The target is the archaeal chemotaxis protein CheY.

Target sequence: MSKKIMVVDDEPDILTTVGQMLEMSGFEVIRAASGKECIKKLTQSSANPDLIVLDIMMPEVSGWDVAAKIKENPRWNKIPIVFLTAKGDVMSIGMGGMTSEDYIVKPFDIKDLIERVKKILENY

Starting binder: QRPLSLAEIIDNLIRSYRELGLGGADEFEREARRAARKIEAAGGDAEARDAALQELFGTVYRHMVPHRRDPRVEDVLWSFARELRAWYRRQ

This is the structural model for those sequences.
Amino acid sequence: MSKKIMVVDDEPDILTTVGQMLEMSGFEVIRAASGKECIKKLTQSSANPDLIVLDIMMPEVSGWDVAAKIKENPRWNKIPIVFLTAKGDVMSIGMGGMTSEDYIVKPFDIKDLIERVKKILENY
Amino acid sequence: QRPLSLAEIIDNLIRSYRELGLGGADEFEREARRAARKIEAAGGDAEARDAALQELFGTVYRHMVPHRRDPRVEDVLWSFARELRAWYRRQ
């Protein structure tokens, strides 16, 4: 069965382009435009992603707050997280490096992101 | 209940590091406290504070992150991250 990747980012271009490239690479994609939508979709019985790509810099609920909620829940706490961070944000980069499988600084090459996702899933 | 000071966060980190038994605890403590002193000395100077924070993260990256497959190490990293972020948001 194909692996499921959840992509969480409030930028529609990221959701569309990254989602399409992941689908073309053979992944099933779950899109969430906000932290609230991410949590909502995770609580649905059909949503069981194998990896989450998570933007830290989102309005209202930051990606780190989302990741903390994910880590607190035994159902979700084993899901590897790849953070998308902003260049020059020392706290986001430092937090991402300590608490995630990988982090990627925006702007990024989408093919590089896909390759990193494949590498992480190979080890799981 | 009461928010932790930076000094208390660093004390918690160092104590937890020693309990993990990873080795190099005296060096870890020296590096972490040095970075913490620079963070405190920076006051409202965001550039100096961020450089000192980068030094602190560097210490954690070198000494702890290679061991994070150990669940005890992962728990300490998450606890430190949670405490530090809460502190940083109050600045």

Nothing here has been measured: the structures and all effects on binding are a model's predictions.

Round 1 makes the binder swaps p.Glu74Ile/p.Ala81Val, both in helix 4. Glu74 forms a salt bridge with the target's Lys71, and Ala81 rests against its Met95. Placed in the starting design, the pair shifts predicted binding unfavorably. The variant has no reliable pose, so I can only guess that the lost charge or the branched valine is responsible.

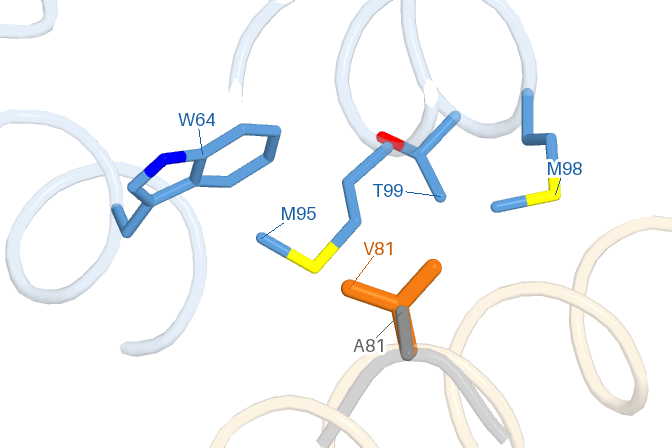
The p.Ala81Val swap, with the old side chain in gray, the new one in orange, and the target's Trp64, Met95, Met98 and Thr99 in blue. In every panel, a dashed line is a polar contact in that particular model; some don't hold up in repeat predictions, and the text doesn't count them.

Round 2 tries p.Trp78Gln/p.Tyr88Thr. In helix 4, Trp78 lies across the target's Trp64, Ala67, Ala68, Lys71 and Thr99, while Tyr88 meets its Met91. By prediction, this variant may well bind far less tightly than the best design so far, still the starting one. It cannot be placed with confidence. Trading both rings for smaller polar groups probably removes useful nonpolar surface.

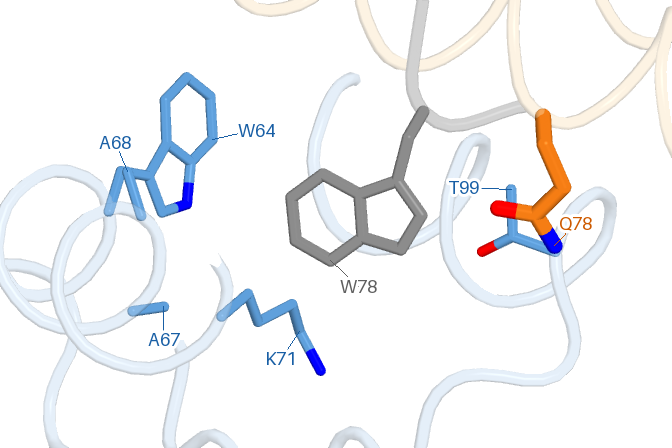
The p.Trp78Gln swap beside the target's Trp64, Ala67, Ala68, Lys71 and Thr99.

Round 3 is p.Arg85Met/p.Tyr88Phe. Arg85, in helix 4, hydrogen-bonds to the target's Ser62, pairs with its Asp65 and leans on its Trp64 and Met95; Tyr88 touches its Met91. Introduced into the best design so far, the swaps produce a predicted gain in binding, and both are kept. Met85 packs against the target's Trp64, Met91 and Met95, and Phe88 holds the Met91 contact. The binder's Arg89 takes over Ser62 and Asp65, so the design seems to gain nonpolar packing without sacrificing those polar links.

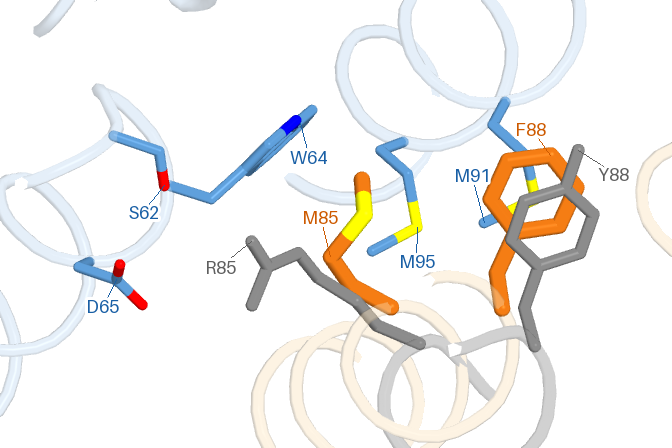
The p.Arg85Met/p.Tyr88Phe swaps among the target's Ser62, Trp64, Asp65, Met91 and Met95.

Round 4 combines p.Ala46Pro/p.Glu74Asp/p.Trp78Leu. Ala46, in helix 3, has no steady contact; Glu74 pairs with the target's Lys71, and Trp78 covers its Ala67, Lys71 and Thr99. Predicted affinity falls steeply relative to the best design so far. No dependable pose emerges. Proline can disrupt a helix and aspartate has less reach than glutamate, but the three effects cannot be separated.

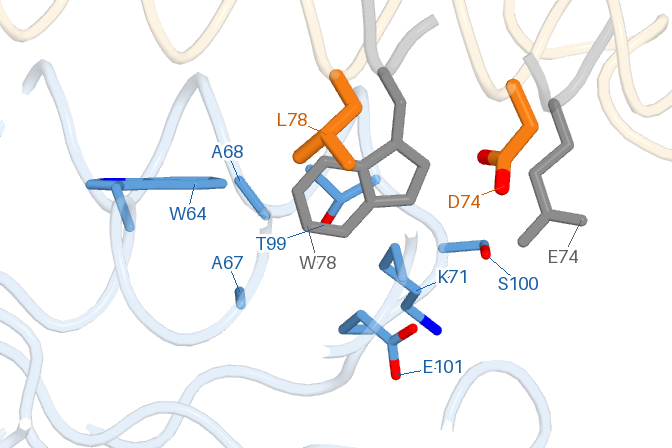
The p.Glu74Asp/p.Trp78Leu swaps near the target's Trp64, Ala67, Lys71 and Thr99.

Round 5 makes the single swap p.Phe80Trp, where helix 4 meets the target's Met98. It shifts predicted binding very unfavorably, and the complex becomes uncertain. A phenyl ring suits a methionine neighbor, and I suspect the larger indole does not fit.

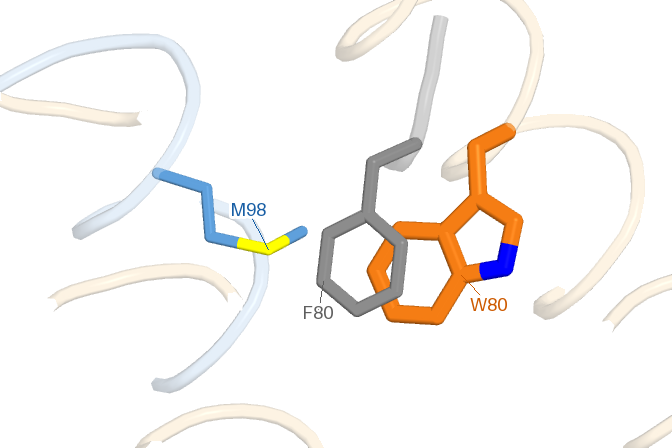
The p.Phe80Trp swap next to the target's Met98.

Round 6 tries p.Tyr61Arg/p.Arg68His/p.Ala81Gly. Tyr61, in helix 3, hydrogen-bonds to the target's Gly94 backbone and lies on its Gly97 and Met98. The loop residue Arg68 bonds to the target's backbone at Gly97, Met98 and Ser100, and Ala81 touches its Met95. This variant may well bind more tightly than the best design so far, the model says, and all three swaps carry forward.

Arg61 and Gly81 only graze the target, His68 rests on its Ser100, and the Glu74 salt bridge disappears. However, the binder's Val65 now reaches the target's Met98, and Trp78 gains a backbone hydrogen bond with its Trp64 and a contact with its Phe83. Glycine may let helix 4 settle closer, though no swap can be credited alone.

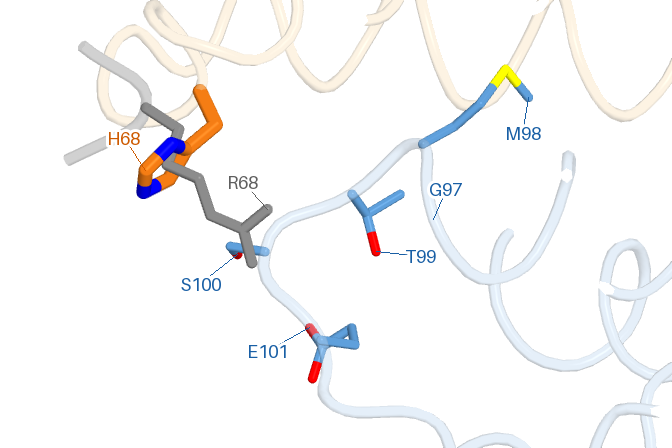
The p.Arg68His swap beside the target's Gly97, Met98 and Ser100.

Round 7 is p.Glu74Ile/p.Arg89Ser. Glu74 now hydrogen-bonds to the target's Ser100, while Arg89, in helix 4, bonds to its Met58 and Glu60 backbone and touches its Ser62. The swaps produce a loss in predicted binding. Neither new residue keeps a steady contact, probably because isoleucine's side chain cannot hydrogen-bond and serine is too short to reach the target's loop.

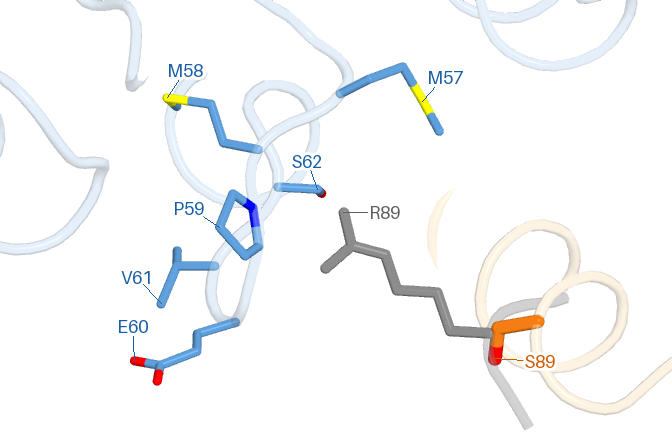
The p.Arg89Ser swap facing the target's loop from Met57 to Ser62.

Round 8 tests p.Gly81Ile/p.Phe88Tyr. Gly81 just brushes the target's Trp64, Met95 and Met98, and Phe88 sits on its Met91. Computed affinity falls sharply. Ile81 packs against the target's Trp64 and Met98, and Tyr88 keeps Met91, but the binder loses the Trp78 backbone bond and the contacts of Gln54 and Phe57 with the target's Val90. Isoleucine may be wedging the proteins apart, with the restored hydroxyl's share unknown.

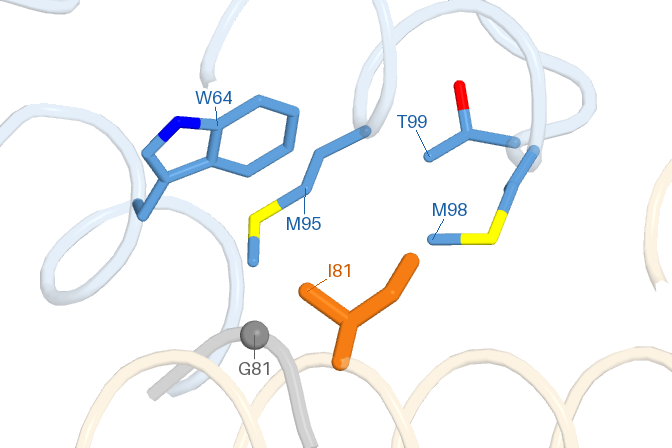
The p.Gly81Ile swap among the target's Trp64, Met95, Met98 and Thr99.

Round 9 combines p.His68Arg/p.Gly81Ala/p.Met85Gln. His68 touches the target's Ser100, Gly81 makes only glancing contact, and Met85 nestles among the target's Met57, Ser62, Met91 and Met95. Placed in the best design so far, these shift modelled binding unfavorably. Arg68 bonds to the target's Ser100 backbone, Ala81 meets its Met95, and Gln85 lies on its Trp64 and Met95. The contacts that binder residues Val65 and Trp78 gained in round 6 vanish. Even a methyl at 81 may hinder close approach, and an amide probably suits the methionine cluster poorly.

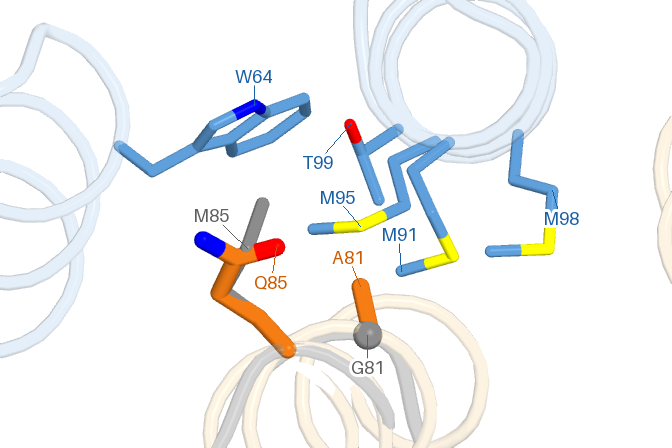
The p.Gly81Ala/p.Met85Gln swaps near the target's Trp64, Met91 and Met95, with the old binder laid onto the new pose.

Round 10 tries p.Val60Pro/p.Glu74Tyr/p.Arg82Tyr. Val60, in helix 3, touches the target's Met98, and Glu74 bonds to its Ser100. Arg82, in helix 4, lies along the target's Trp64 and Ala68 and forms salt bridges with its Asp65 and Glu72. The variant is expected to bind far less tightly than the best design so far. Pro60 keeps Met98 and Tyr74 bonds to the target's Lys71, but Tyr82 retains only Ala68. The lost charge pairing and a proline within a helix are both plausible causes.

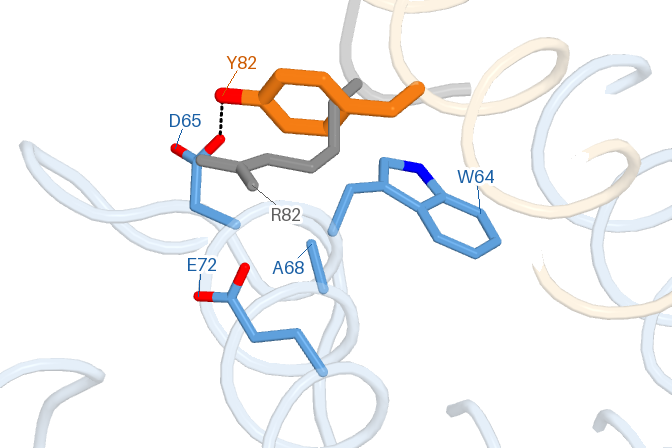
The p.Arg82Tyr swap beside the target's Trp64, Asp65, Ala68 and Glu72.

Round 11 makes p.Met85Tyr alone, at the position surrounded by the target's Met57, Ser62, Met91 and Met95. It produces a large loss in predicted binding. Tyrosine touches the same residues, but the binder's Arg82 loses the target's Asp65, and Arg89 loses its bond to the Met58 backbone. I infer that the rigid ring displaces its neighbors where a flexible methionine adapts to them.

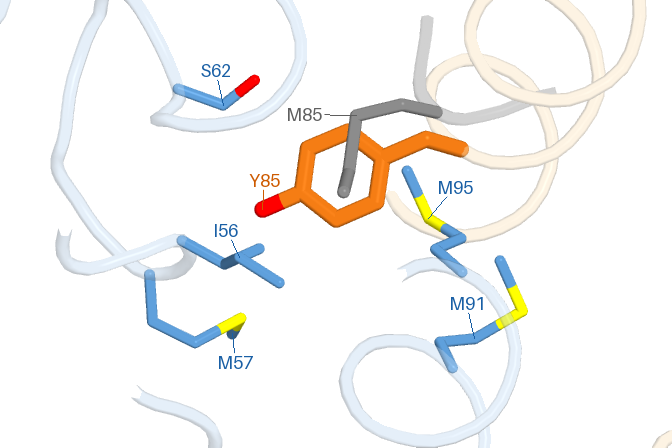
The p.Met85Tyr swap among the target's Met57, Ser62, Met91 and Met95.

Round 12 is p.Arg82Tyr/p.Leu84Asn. Arg82 pairs with the target's Asp65 and Glu72, and Leu84, also in helix 4, packs against its Met91. Predicted affinity drops a long way, and the pose is unresolved. Tyrosine cannot replace the salt bridges and asparagine is a poor partner for methionine, so either could be responsible.

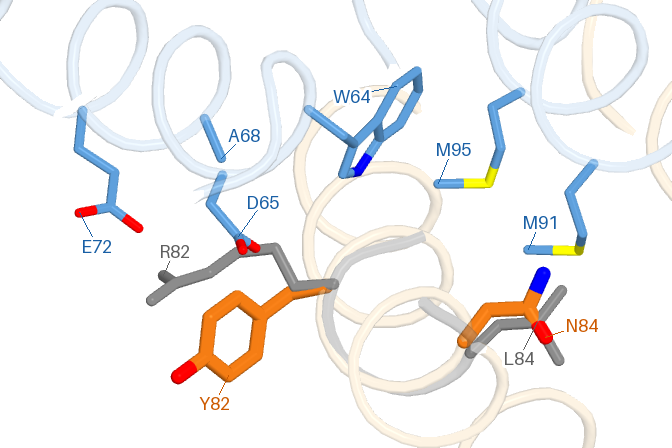
The p.Arg82Tyr/p.Leu84Asn swaps near the target's Asp65, Glu72 and Met91, with the variant laid onto the earlier design's pose.

Round 13 tests p.Leu84Trp, replacing that same contact with the target's Met91. In the best design so far, it shifts computed binding very unfavorably and leaves no trustworthy pose. Being hydrophobic appears insufficient here; the space is probably about leucine's size.

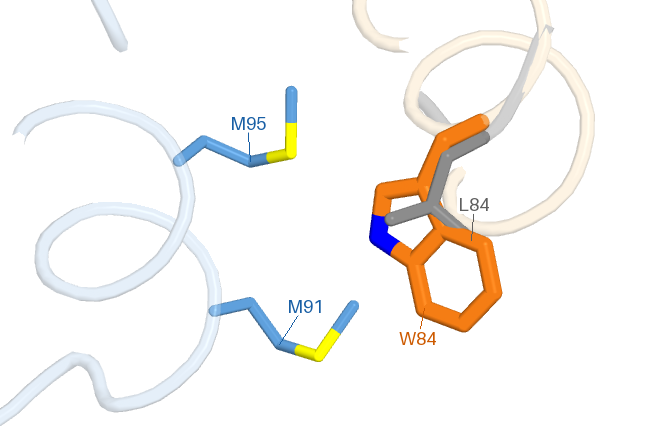
The p.Leu84Trp swap next to the target's Met91 and Met95.

Round 14 tries p.Asp50Lys in helix 3, where the aspartate touches the target's Val90. Taken alone, this variant may well bind far less tightly, going by the prediction, and it has no convincing placement. Asp50 has no salt bridge with the target, so its contacts do not explain why reversing the charge costs so much.

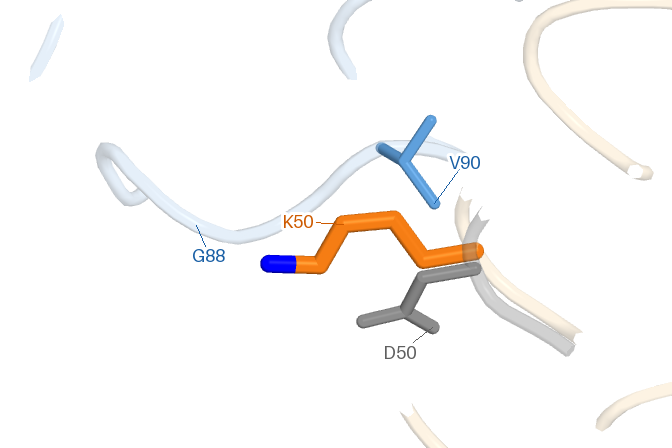
The p.Asp50Lys swap near the target's Gly88 and Val90.

Round 15 makes p.Trp78Leu alone. Trp78 has a backbone hydrogen bond with the target's Trp64 and spreads over that residue and its Ala67, Ala68, Lys71, Phe83 and Thr99. Introduced into the best design so far, the swap produces a predicted gain and is kept. Leu78 preserves the bond and the packing on Trp64, Ala68 and Lys71, while the binder's Leu53 replaces Phe57 against the target's Val90. A smaller nonpolar side chain may seat more easily. The loss in round 4 therefore probably reflects the accompanying swaps or the earlier background.

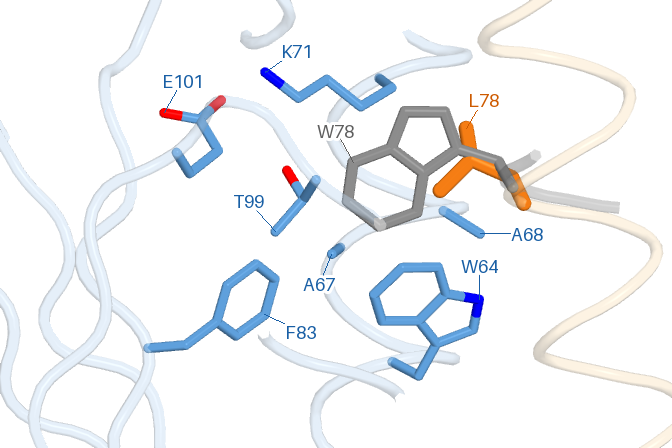
The p.Trp78Leu swap beside the target's Trp64, Ala68, Lys71 and Phe83.

Round 16 is p.Glu74Leu/p.Leu78Arg. Glu74 now only skims the target's Lys71, and Leu78 packs against its Trp64, Ala68 and Lys71. Relative to the best design so far, modelled affinity falls heavily. Leu74 hardly reaches the target's Ser100; Arg78 keeps the backbone bond but packs only against Lys71. Putting a positive charge on a largely nonpolar patch, beside a lysine, is the likely problem.

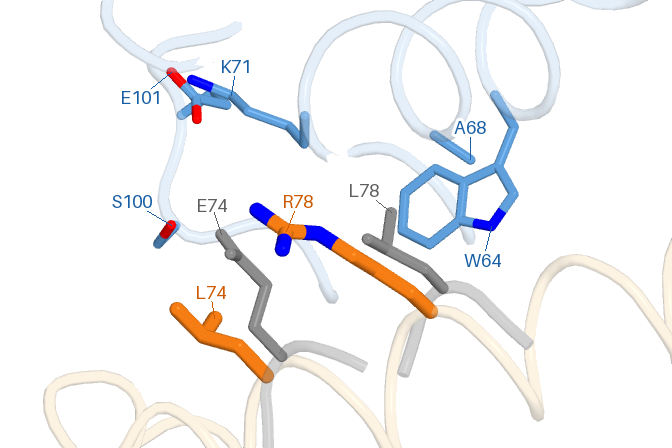
The p.Glu74Leu/p.Leu78Arg swaps near the target's Trp64, Ala68, Lys71 and Ser100.

Round 17 tests p.Arg82Gly/p.Met85Asn. Arg82 bridges the target's Asp65 and Glu72, and Met85 sits among its Met57, Met91 and Met95. The pair moves predicted binding strongly in the unfavorable direction. Gly82 scarcely meets the target, and Asn85 bonds to its Ser62 and touches its Trp64 but abandons the methionines. The binder changes pose, losing the Leu78 backbone bond and Phe80's contact with the target's Met98, which suggests that these two side chains help hold helix 4 in place.

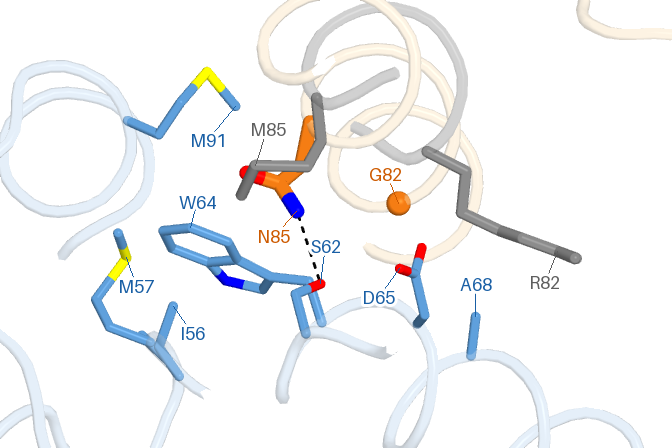
The p.Arg82Gly/p.Met85Asn swaps near the target's Met57, Ser62, Trp64, Asp65 and Met91.

Round 18 combines p.His63Tyr/p.Val65Gly/p.Gly81Gln. His63, in helix 3, has no steady contact; the loop's Val65 touches the target's Met98, and Gly81 lies close to its Trp64, Met95 and Met98. The variant is predicted to bind far less tightly than the best design so far, with no secure pose. Losing valine's packing could contribute, as could crowding at 81, in keeping with the other side chains tried there.

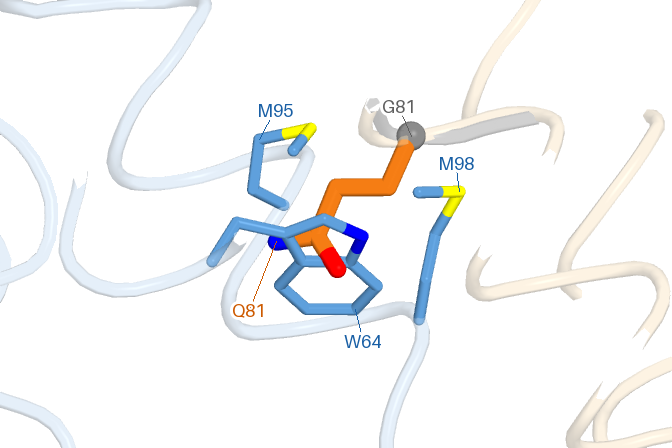
The p.Gly81Gln swap among the target's Trp64, Met95 and Met98, with the variant laid onto the earlier design's pose.

The overall best comes from round 15 and carries p.Tyr61Arg/p.Arg68His/p.Trp78Leu/p.Ala81Gly/p.Arg85Met/p.Tyr88Phe. It is predicted to bind far better than the starting design, with a confidently modelled interface.

Final binder: QRPLSLAEIIDNLIRSYRELGLGGADEFEREARRAARKIEAAGGDAEARDAALQELFGTVRRHMVPHHRDPRVEDVLLSFGRELMAWFRRQ

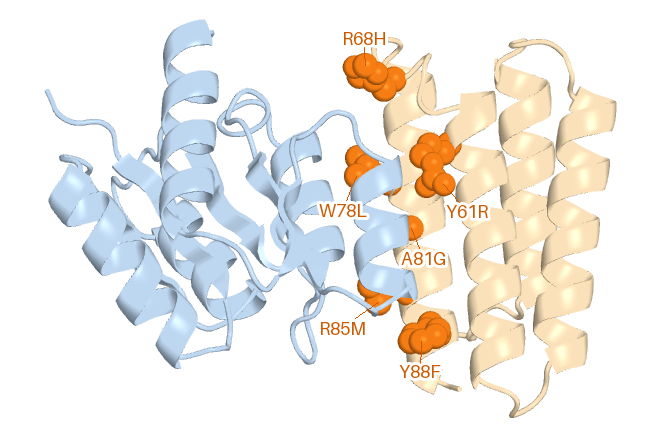
The whole final complex, with the target pale blue, the binder pale orange and the side chains that differ from the start as orange spheres.

The predictions favor a closely fitted nonpolar face over the target's Val90, Met91, Met95 and Met98. The binder supplies it through Leu53, Phe57 and Val60 in helix 3, Val65 in the loop, and Phe80, Leu84, Met85 and Phe88 in helix 4, with Leu78 against the target's Trp64 and Ala68. They favor leucine over tryptophan at binder positions 78 and 84, phenylalanine over tryptophan at 80, and methionine over tyrosine at 85. Glycine appears best at 81, though it was never tested alone.

Around that face, they favor long, positive side chains: the binder's Arg82 for the target's Asp65 and Glu72, and Arg89 for its Met58 and Glu60 backbone. Asp50 is best left in place, and Glu74 probably is too. The things to avoid are lysine at binder position 50, oversized rings in the packed face and, on the weaker evidence of combined swaps, bulk at 81, polar side chains at 78, 84 or 85, and prolines in helix 3.